Antibody variants against an Immunity protein 35 domain-containing protein

Our target was an Immunity protein 35 domain-containing protein from Bacillales: MTRAEYENKIKELGIDLEELNIVIGRKTNVPFSTGCYFEGDNWILYNVDERQNFSIIERGNENQIFKFLYMITMGKIGR

We started from this antibody Fv, its heavy chain (HC) and light chain (LC) each numbered sequentially: VH: QVQLVQSGAEVKKPGASVKVSCKAFGYISKSTFIHWVRQAPGQGLEWVGWIYIKLGIKNYAQKFQGRVTMTRDTSISTAYMELSRLRSDDTAVYYCARTVPLNLEDDIWGQGTMVTVSS VL: DIQMTQSPSSVSASVGDRVTIACRASESVSDELNWYQQRPGKAPQLLIYAASNLASGVPSRFSGSGSGTDFTLTINSLQPEDFATYYCQQLYGAPYTFGGGTKLEIK

Co-folded model of the target and the binder:
């Protein structure tokens, strides 16, 4: 799943990423955030916990990371 | 070597609940999804849902929504599936299986837990 | 839900034969399709992931092909240990549905 496919699916389903604390394309230190960004040759999937501890979940290519994020997104909305 | 070990067989009456455990031995990445899959006697495989271990996020098949609850206790490397309001067609072997979305080239399955629902 | 139709439901073959098993999705699943082997009384084991890639430790006599809606599993030179039931599963979207299975019986 590419970034464009992910964003199109989110738009089609009417999902508000901000309401889910999902951040695309940048780092944040906002508590409870899940997000991804591109660094070097890889996409980075991360989360920030309630105490602002930043942790990297996975590194991978665009298709891998956006599939992973899509699964997390669907889990957050129960779909 | 990584293993998933499930709790023992259960016999339940209709209307009861069952809670099956799946304990991981060896190294397991916290990036892990635990899937639950069931198989009625003589029948095929049916996906029940998954739990994402790191965050506790879950996704259930629609037919189980409202009756299934998946949880985990990371301190003892254990995932759980609880199925409520049991009926005779819930009789099946229940498997847990581990997947990592970035590494699809292997999987690890528990040995299965037989749940029998009979009056 | 994405329905997975598997055929045949059973096949009887001799050691050394080539066997082909089909799996059809009700809508495109891209290449997000796995094949599993299940021996009697055992948990399933991954054979093929992403339509065509051998899982770790799987003999090269197994191969997978297809994309979109039509997929095949091929066993070249059937061995006695290949007596099992085979399942496809799509991983494109939840629920991650399985095919109905194909029971392979050795003559």

Every structure and every effect on binding here came from computational prediction, and none was measured.

Candidate 1. We begin with two edits, HC lysine 58 to threonine in CDR-H2 and LC glycine 93 to glutamate in CDR-L3. The predicted effect was positive, and this became the reference, the design on which further edits were made. HC position 58 only grazed target Gly75 with either side chain. LC Gly93 had no lasting contact, whereas glutamate formed a salt bridge with target Lys9 and both hydrogen-bonded to and rested against target Tyr70. Those contacts offered the likelier explanation, although the edits were never separated.

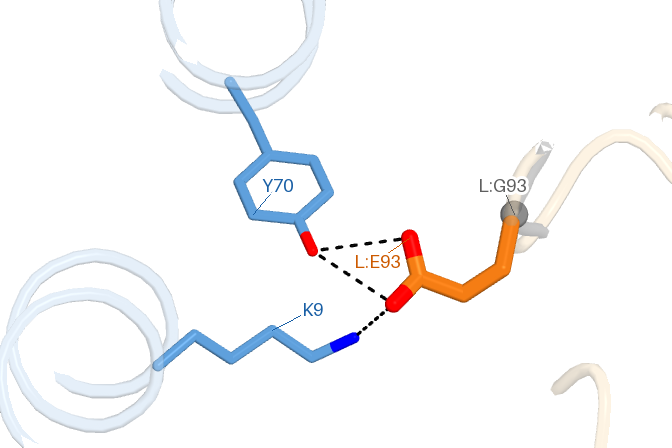
LC glycine 93 to glutamate beside target Lys9 and Tyr70, with the old side chain in gray, the new one in orange and target residues in blue. Throughout, dashed lines are the polar contacts of just the one model drawn; the description keeps to bonds found in a majority of the models.

Candidate 2. Changing HC leucine 55 to histidine, in CDR-H2, gave what was expected to be a weaker binder, so leucine stayed. Leucine had brushed target Thr34 and Asn47, while histidine settled against Asn47. That closer contact did not explain the loss, though a more polar side chain may have been costly to shield from water.

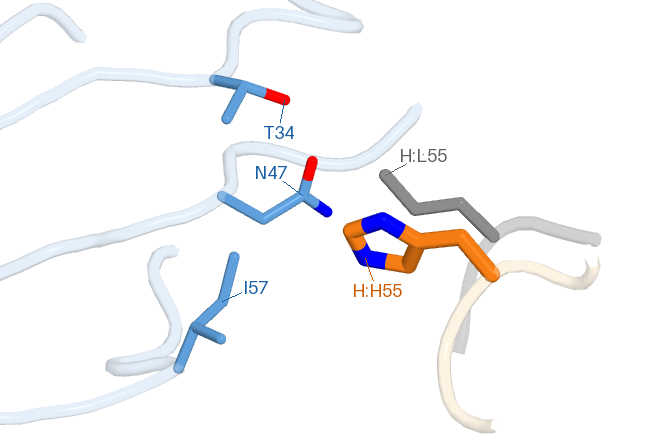
HC leucine 55 to histidine, with target Thr34, Asn47 and Ile57.

Candidate 3. In CDR-H3, the edit was HC leucine 104 to proline. Predicted binding hardly moved, and the reference was kept. Neither residue held a contact with the target, and the loop apparently tolerated proline's more restricted backbone.

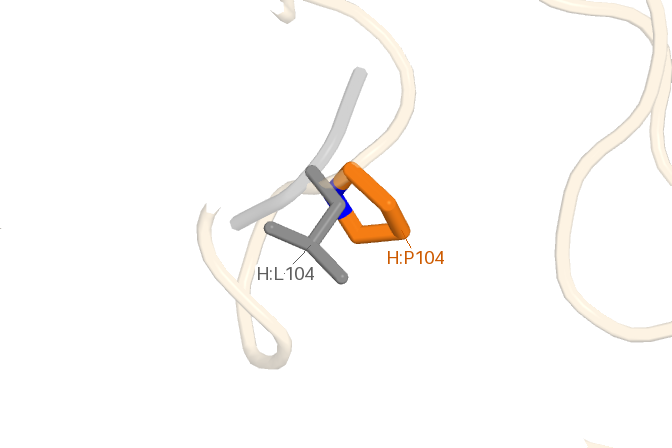
HC leucine 104 to proline, with no target residue near enough to draw.

Candidate 4. Back in CDR-H2, HC isoleucine 57 to valine had a neutral predicted effect and was not adopted. Both side chains lay against Gly75 and Lys76 on a target helix. Valine is one carbon smaller but similarly branched, which seemed enough to cover the same patch.

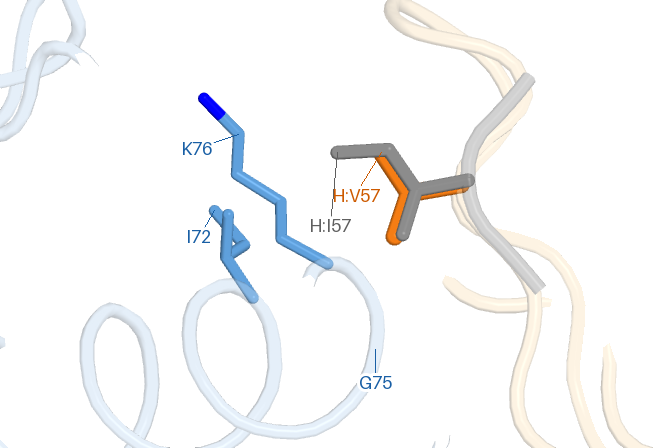
HC isoleucine 57 to valine, near target Ile72, Gly75 and Lys76.

Candidate 5. Next came HC phenylalanine 33 to valine, in CDR-H1. This candidate was expected to be a stronger binder and became the reference. Phenylalanine had touched target Phe68 and Met71, and valine kept only Phe68. Elsewhere, however, HC Lys30 now met target Ile57, HC Ser31 met target Phe68, and LC Tyr92 hydrogen-bonded to target Lys9. One reading is that removing a bulky ring let the surrounding loops sit more comfortably.

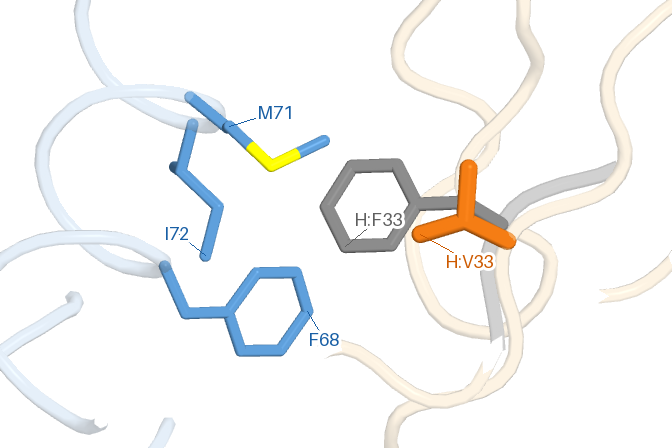
HC phenylalanine 33 to valine, with target Phe68, Met71 and Ile72.

Candidate 6. For HC serine 31 to tryptophan, in the same loop, the predicted effect was negative, and serine was retained. Like serine, tryptophan hydrogen-bonded to target Glu58 and lay against Glu58 and Phe68. The losses were elsewhere: HC Lys30 left target Ile57, HC Trp50 left target Gly75, and HC Ile57 left target Lys76. The large ring may have kept its own contacts while displacing other parts of the antibody.

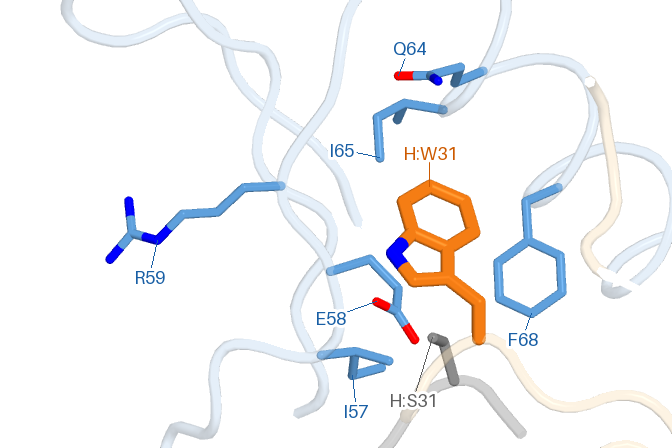
HC serine 31 to tryptophan, among target residues including Ile57, Glu58 and Phe68.

Candidate 7. With HC lysine 54 to tyrosine, in CDR-H2, the predicted effect was positive, and the edit joined the reference. Lysine had leaned on target Ile57. Tyrosine preserved that contact and added a hydrogen bond to target Ser55, although HC Lys30 lost touch with target Ile57. Tyrosine plausibly suited this strand because it offered a ring to the hydrophobic residue and a hydroxyl to the polar one.

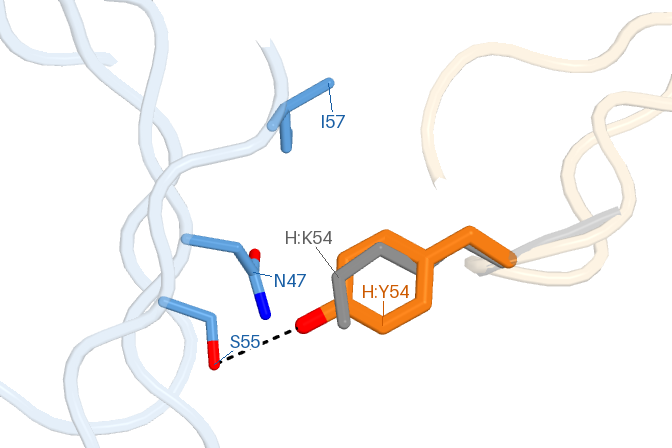
HC lysine 54 to tyrosine, beside target Asn47, Ser55 and Ile57.

Candidate 8. Here HC leucine 55 to arginine in CDR-H2 was paired with LC glutamate 93 to tyrosine in CDR-L3. A much weaker binder was expected, and neither edit was kept. Arginine maintained the packing against target Asn47 and hydrogen-bonded to target Thr34 and Asn47, but brought its positive charge near target Lys76. LC Tyr93 still touched target Tyr70, yet lost the hydrogen bond to it and the salt bridge to target Lys9. Repulsion at one site and a lost charge pair at the other could both have contributed.

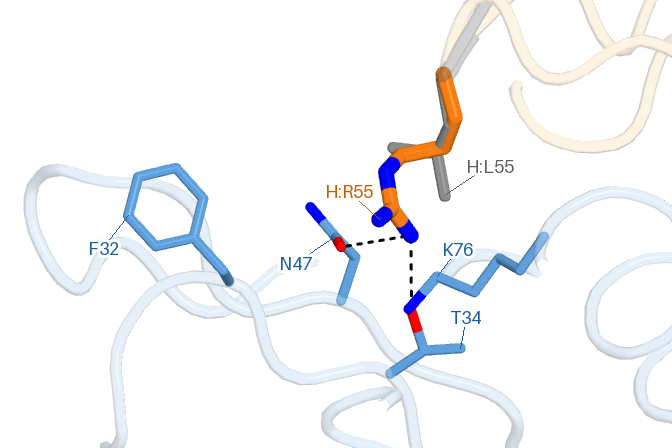
HC leucine 55 to arginine, with target Phe32, Thr34, Asn47 and Lys76.

Candidate 9. Another pair combined HC serine 31 to phenylalanine in CDR-H1 with LC tyrosine 92 to glutamine in CDR-L3. The predicted effect was strongly negative, so the reference stood. Phenylalanine pressed against target Ile57, Glu58 and Phe68 without serine's hydrogen bond to Glu58, and HC Lys30 regained target Ile57. Meanwhile, LC position 92 lost its backbone hydrogen bond to target Lys67, and LC Glu32 no longer packed against that lysine. Crowding in CDR-H1, a looser hold on target Lys67, or both may have been responsible.

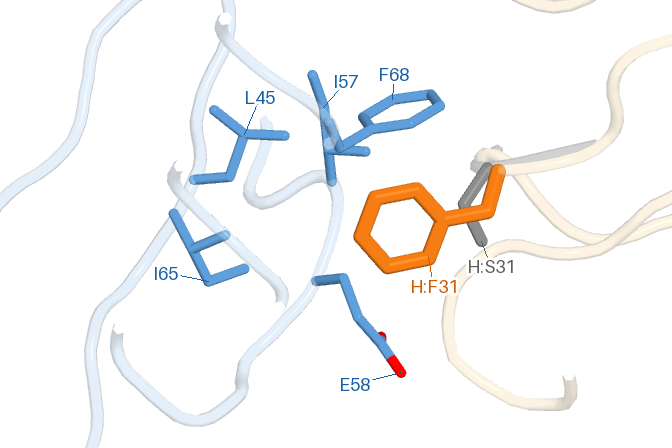
HC serine 31 to phenylalanine, among target Leu45, Ile57, Glu58, Ile65 and Phe68.

Candidate 10. HC lysine 30 to leucine in CDR-H1 came with HC glutamate 105 to aspartate in CDR-H3. Together they left predicted binding about level and were set aside. HC position 30 traded a contact with target Ser55 for one with target Ile57, perhaps an even exchange. Neither acidic residue at HC position 105 engaged the target consistently.

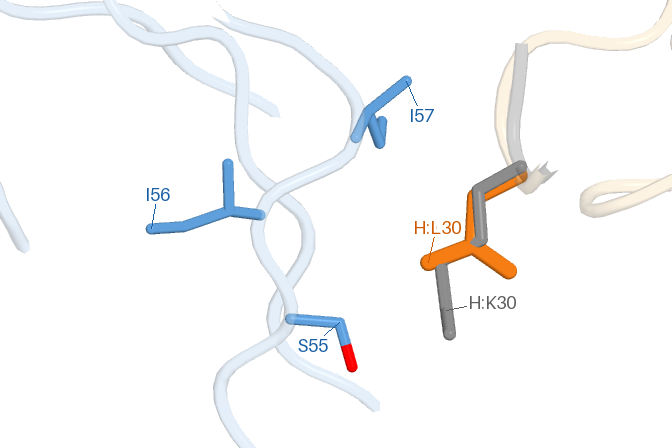
HC lysine 30 to leucine, alongside target Ser55, Ile56 and Ile57.

Candidate 11. HC serine 31 to isoleucine, in CDR-H1, was expected to bind about as well as the reference, which stayed unchanged. Isoleucine gave up the hydrogen bond to target Glu58 but touched target Ile57 and Glu58 as well as Phe68. HC Lys30 picked up target Ile57, while HC Leu102 lost target Glu58. The hydrogen bond therefore appeared replaceable by packing, which made bulk the likelier problem for the aromatic residues tried here.

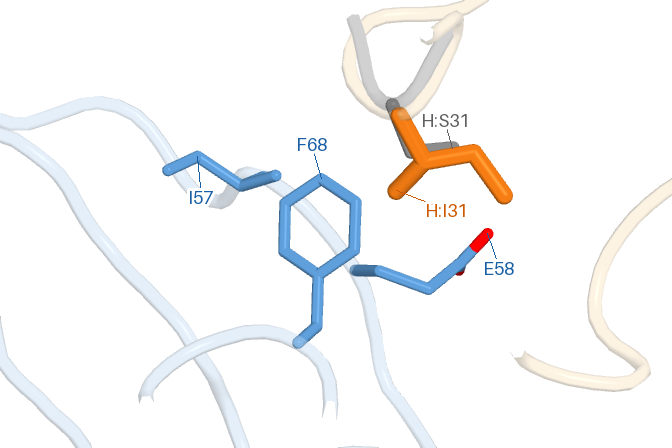
HC serine 31 to isoleucine, with target Ile57, Glu58 and Phe68.

Candidate 12. One residue earlier, HC lysine 30 to methionine made no appreciable predicted difference and was not carried forward. Both long side chains rested on target Ser55, although HC Trp50 lost its contact with target Gly75. Lysine's charge seemed to matter little here.

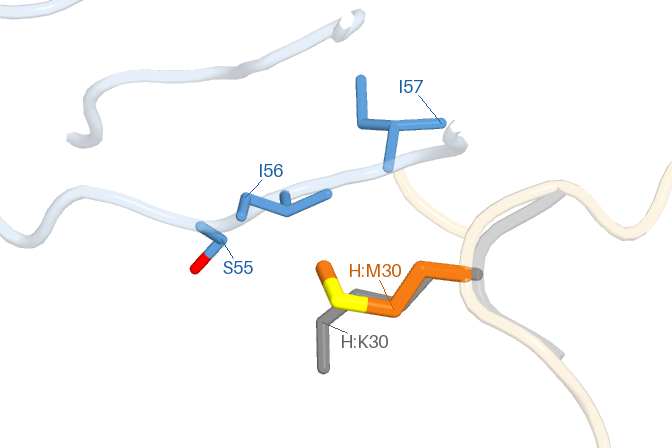
HC lysine 30 to methionine, near target Ser55, Ile56 and Ile57.

Candidate 13. Returning to CDR-H2, HC tyrosine 54 to glutamine was expected to yield a weaker binder, and tyrosine remained. Glutamine held neither the hydrogen bond to target Ser55 nor the packing against target Ile57. HC Lys30 gained a hydrogen bond to that serine, apparently without making up the difference. A flexible polar side chain seemed a poor substitute for a ring that could pack while positioning its hydroxyl.

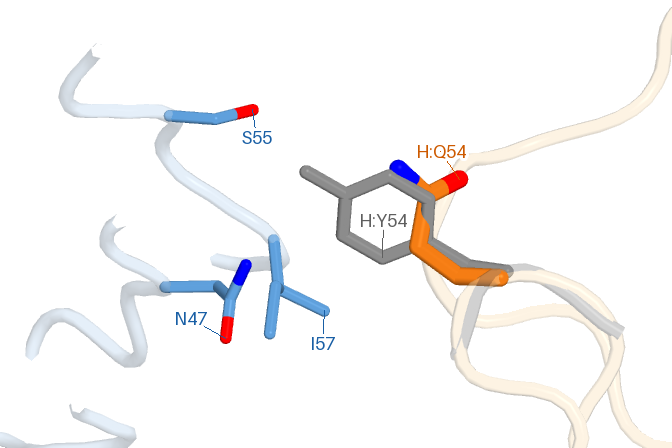
HC tyrosine 54 to glutamine, beside target Asn47, Ser55 and Ile57.

Candidate 14. The edits were HC lysine 30 to alanine in CDR-H1 and HC tyrosine 52 to tryptophan in CDR-H2. Their combined predicted effect was neutral, and neither entered the reference. Alanine touched target Ile57 where lysine had touched Ser55. Tryptophan kept tyrosine's contacts with target Phe68 and Ile72 and also reached target Ile57. This hydrophobic patch seemed to accommodate either ring, though opposing effects of the two edits could not be excluded.

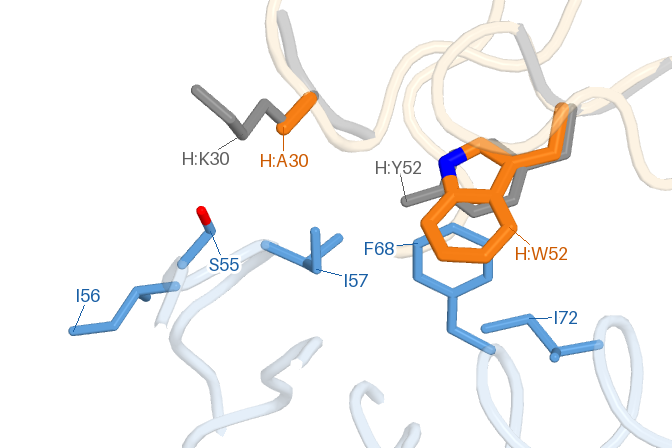
HC tyrosine 52 to tryptophan and HC lysine 30 to alanine, with target Ser55, Ile56, Ile57, Phe68 and Ile72.

Candidate 15. On its own, HC glutamate 105 to aspartate left predicted binding essentially unchanged, so glutamate stayed. This CDR-H3 position had no stable target contact before or after, consistent with its side chain's length mattering little.

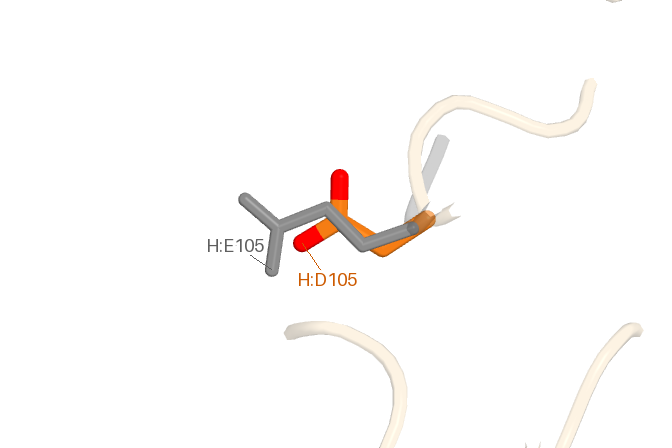
HC glutamate 105 to aspartate, with no target residue close enough to show.

Candidate 16. For HC isoleucine 57 to leucine, in CDR-H2, the predicted effect was neutral, and the reference was retained. Leucine kept target Gly75 and Lys76 and added Ile72. HC Val33 also reached target Met71, and HC Asn59 hydrogen-bonded to the backbone of target Arg79. Why these additions brought no advantage was not evident from the contacts.

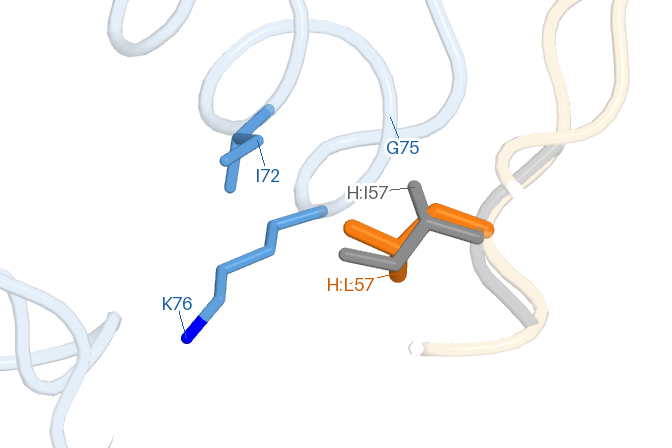
HC isoleucine 57 to leucine, near target Ile72, Gly75 and Lys76.

The best design overall was candidate 7: VH: QVQLVQSGAEVKKPGASVKVSCKAFGYISKSTVIHWVRQAPGQGLEWVGWIYIYLGITNYAQKFQGRVTMTRDTSISTAYMELSRLRSDDTAVYYCARTVPLNLEDDIWGQGTMVTVSS VL: DIQMTQSPSSVSASVGDRVTIACRASESVSDELNWYQQRPGKAPQLLIYAASNLASGVPSRFSGSGSGTDFTLTINSLQPEDFATYYCQQLYEAPYTFGGGTKLEIK

It carried HC phenylalanine 33 to valine, HC lysine 54 to tyrosine, HC lysine 58 to threonine and LC glycine 93 to glutamate. It was expected to be a much stronger binder than the start, and its interface was predicted with confidence.

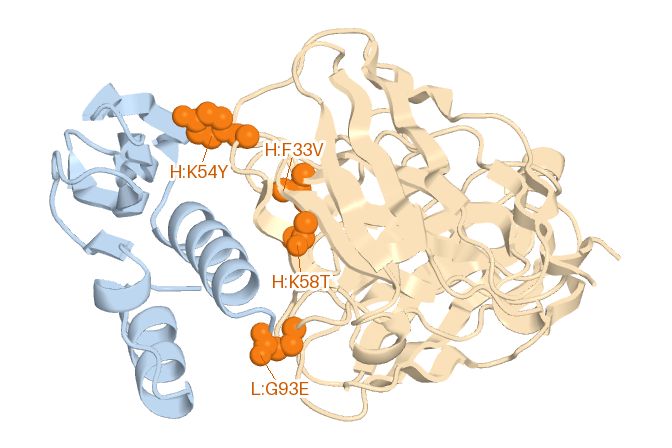
The whole final complex, with the target in pale blue, the binder in pale orange and side chains that differ from the start as orange spheres.

So what did this target want from a binder? The predictions favored hydrophobic cover for its helical surface at Phe68, Met71, Ile72 and Gly75, supplied by HC Val33, Trp50, Tyr52, Ile57 and Pro101, with HC Leu102 against target Glu58, Gln64 and Ile65. Compact valine was preferred to phenylalanine at HC position 33, while isoleucine, valine and leucine served about equally at HC position 57. Along the target's strands, the predictions favored tyrosine at HC position 54 to span target Ser55 and Ile57, leucine at HC position 55 beside target Asn47, and serine or isoleucine at HC position 31.

On the light chain, the favored contacts were mostly polar. Acidic LC Glu32 and the backbones of LC Leu91 and Tyr92 held target Lys67, while acidic LC Glu93 engaged target Lys9 and Tyr70.

The predictions argued against tryptophan at HC position 31, glutamine at HC position 54 and histidine at HC position 55. Paired edits also cautioned against phenylalanine at HC position 31, positive charge near target Lys76, and disturbing the partners of target Lys9 and Lys67. HC positions 30, 104 and 105 tolerated the substitutions tried but offered no predicted gain.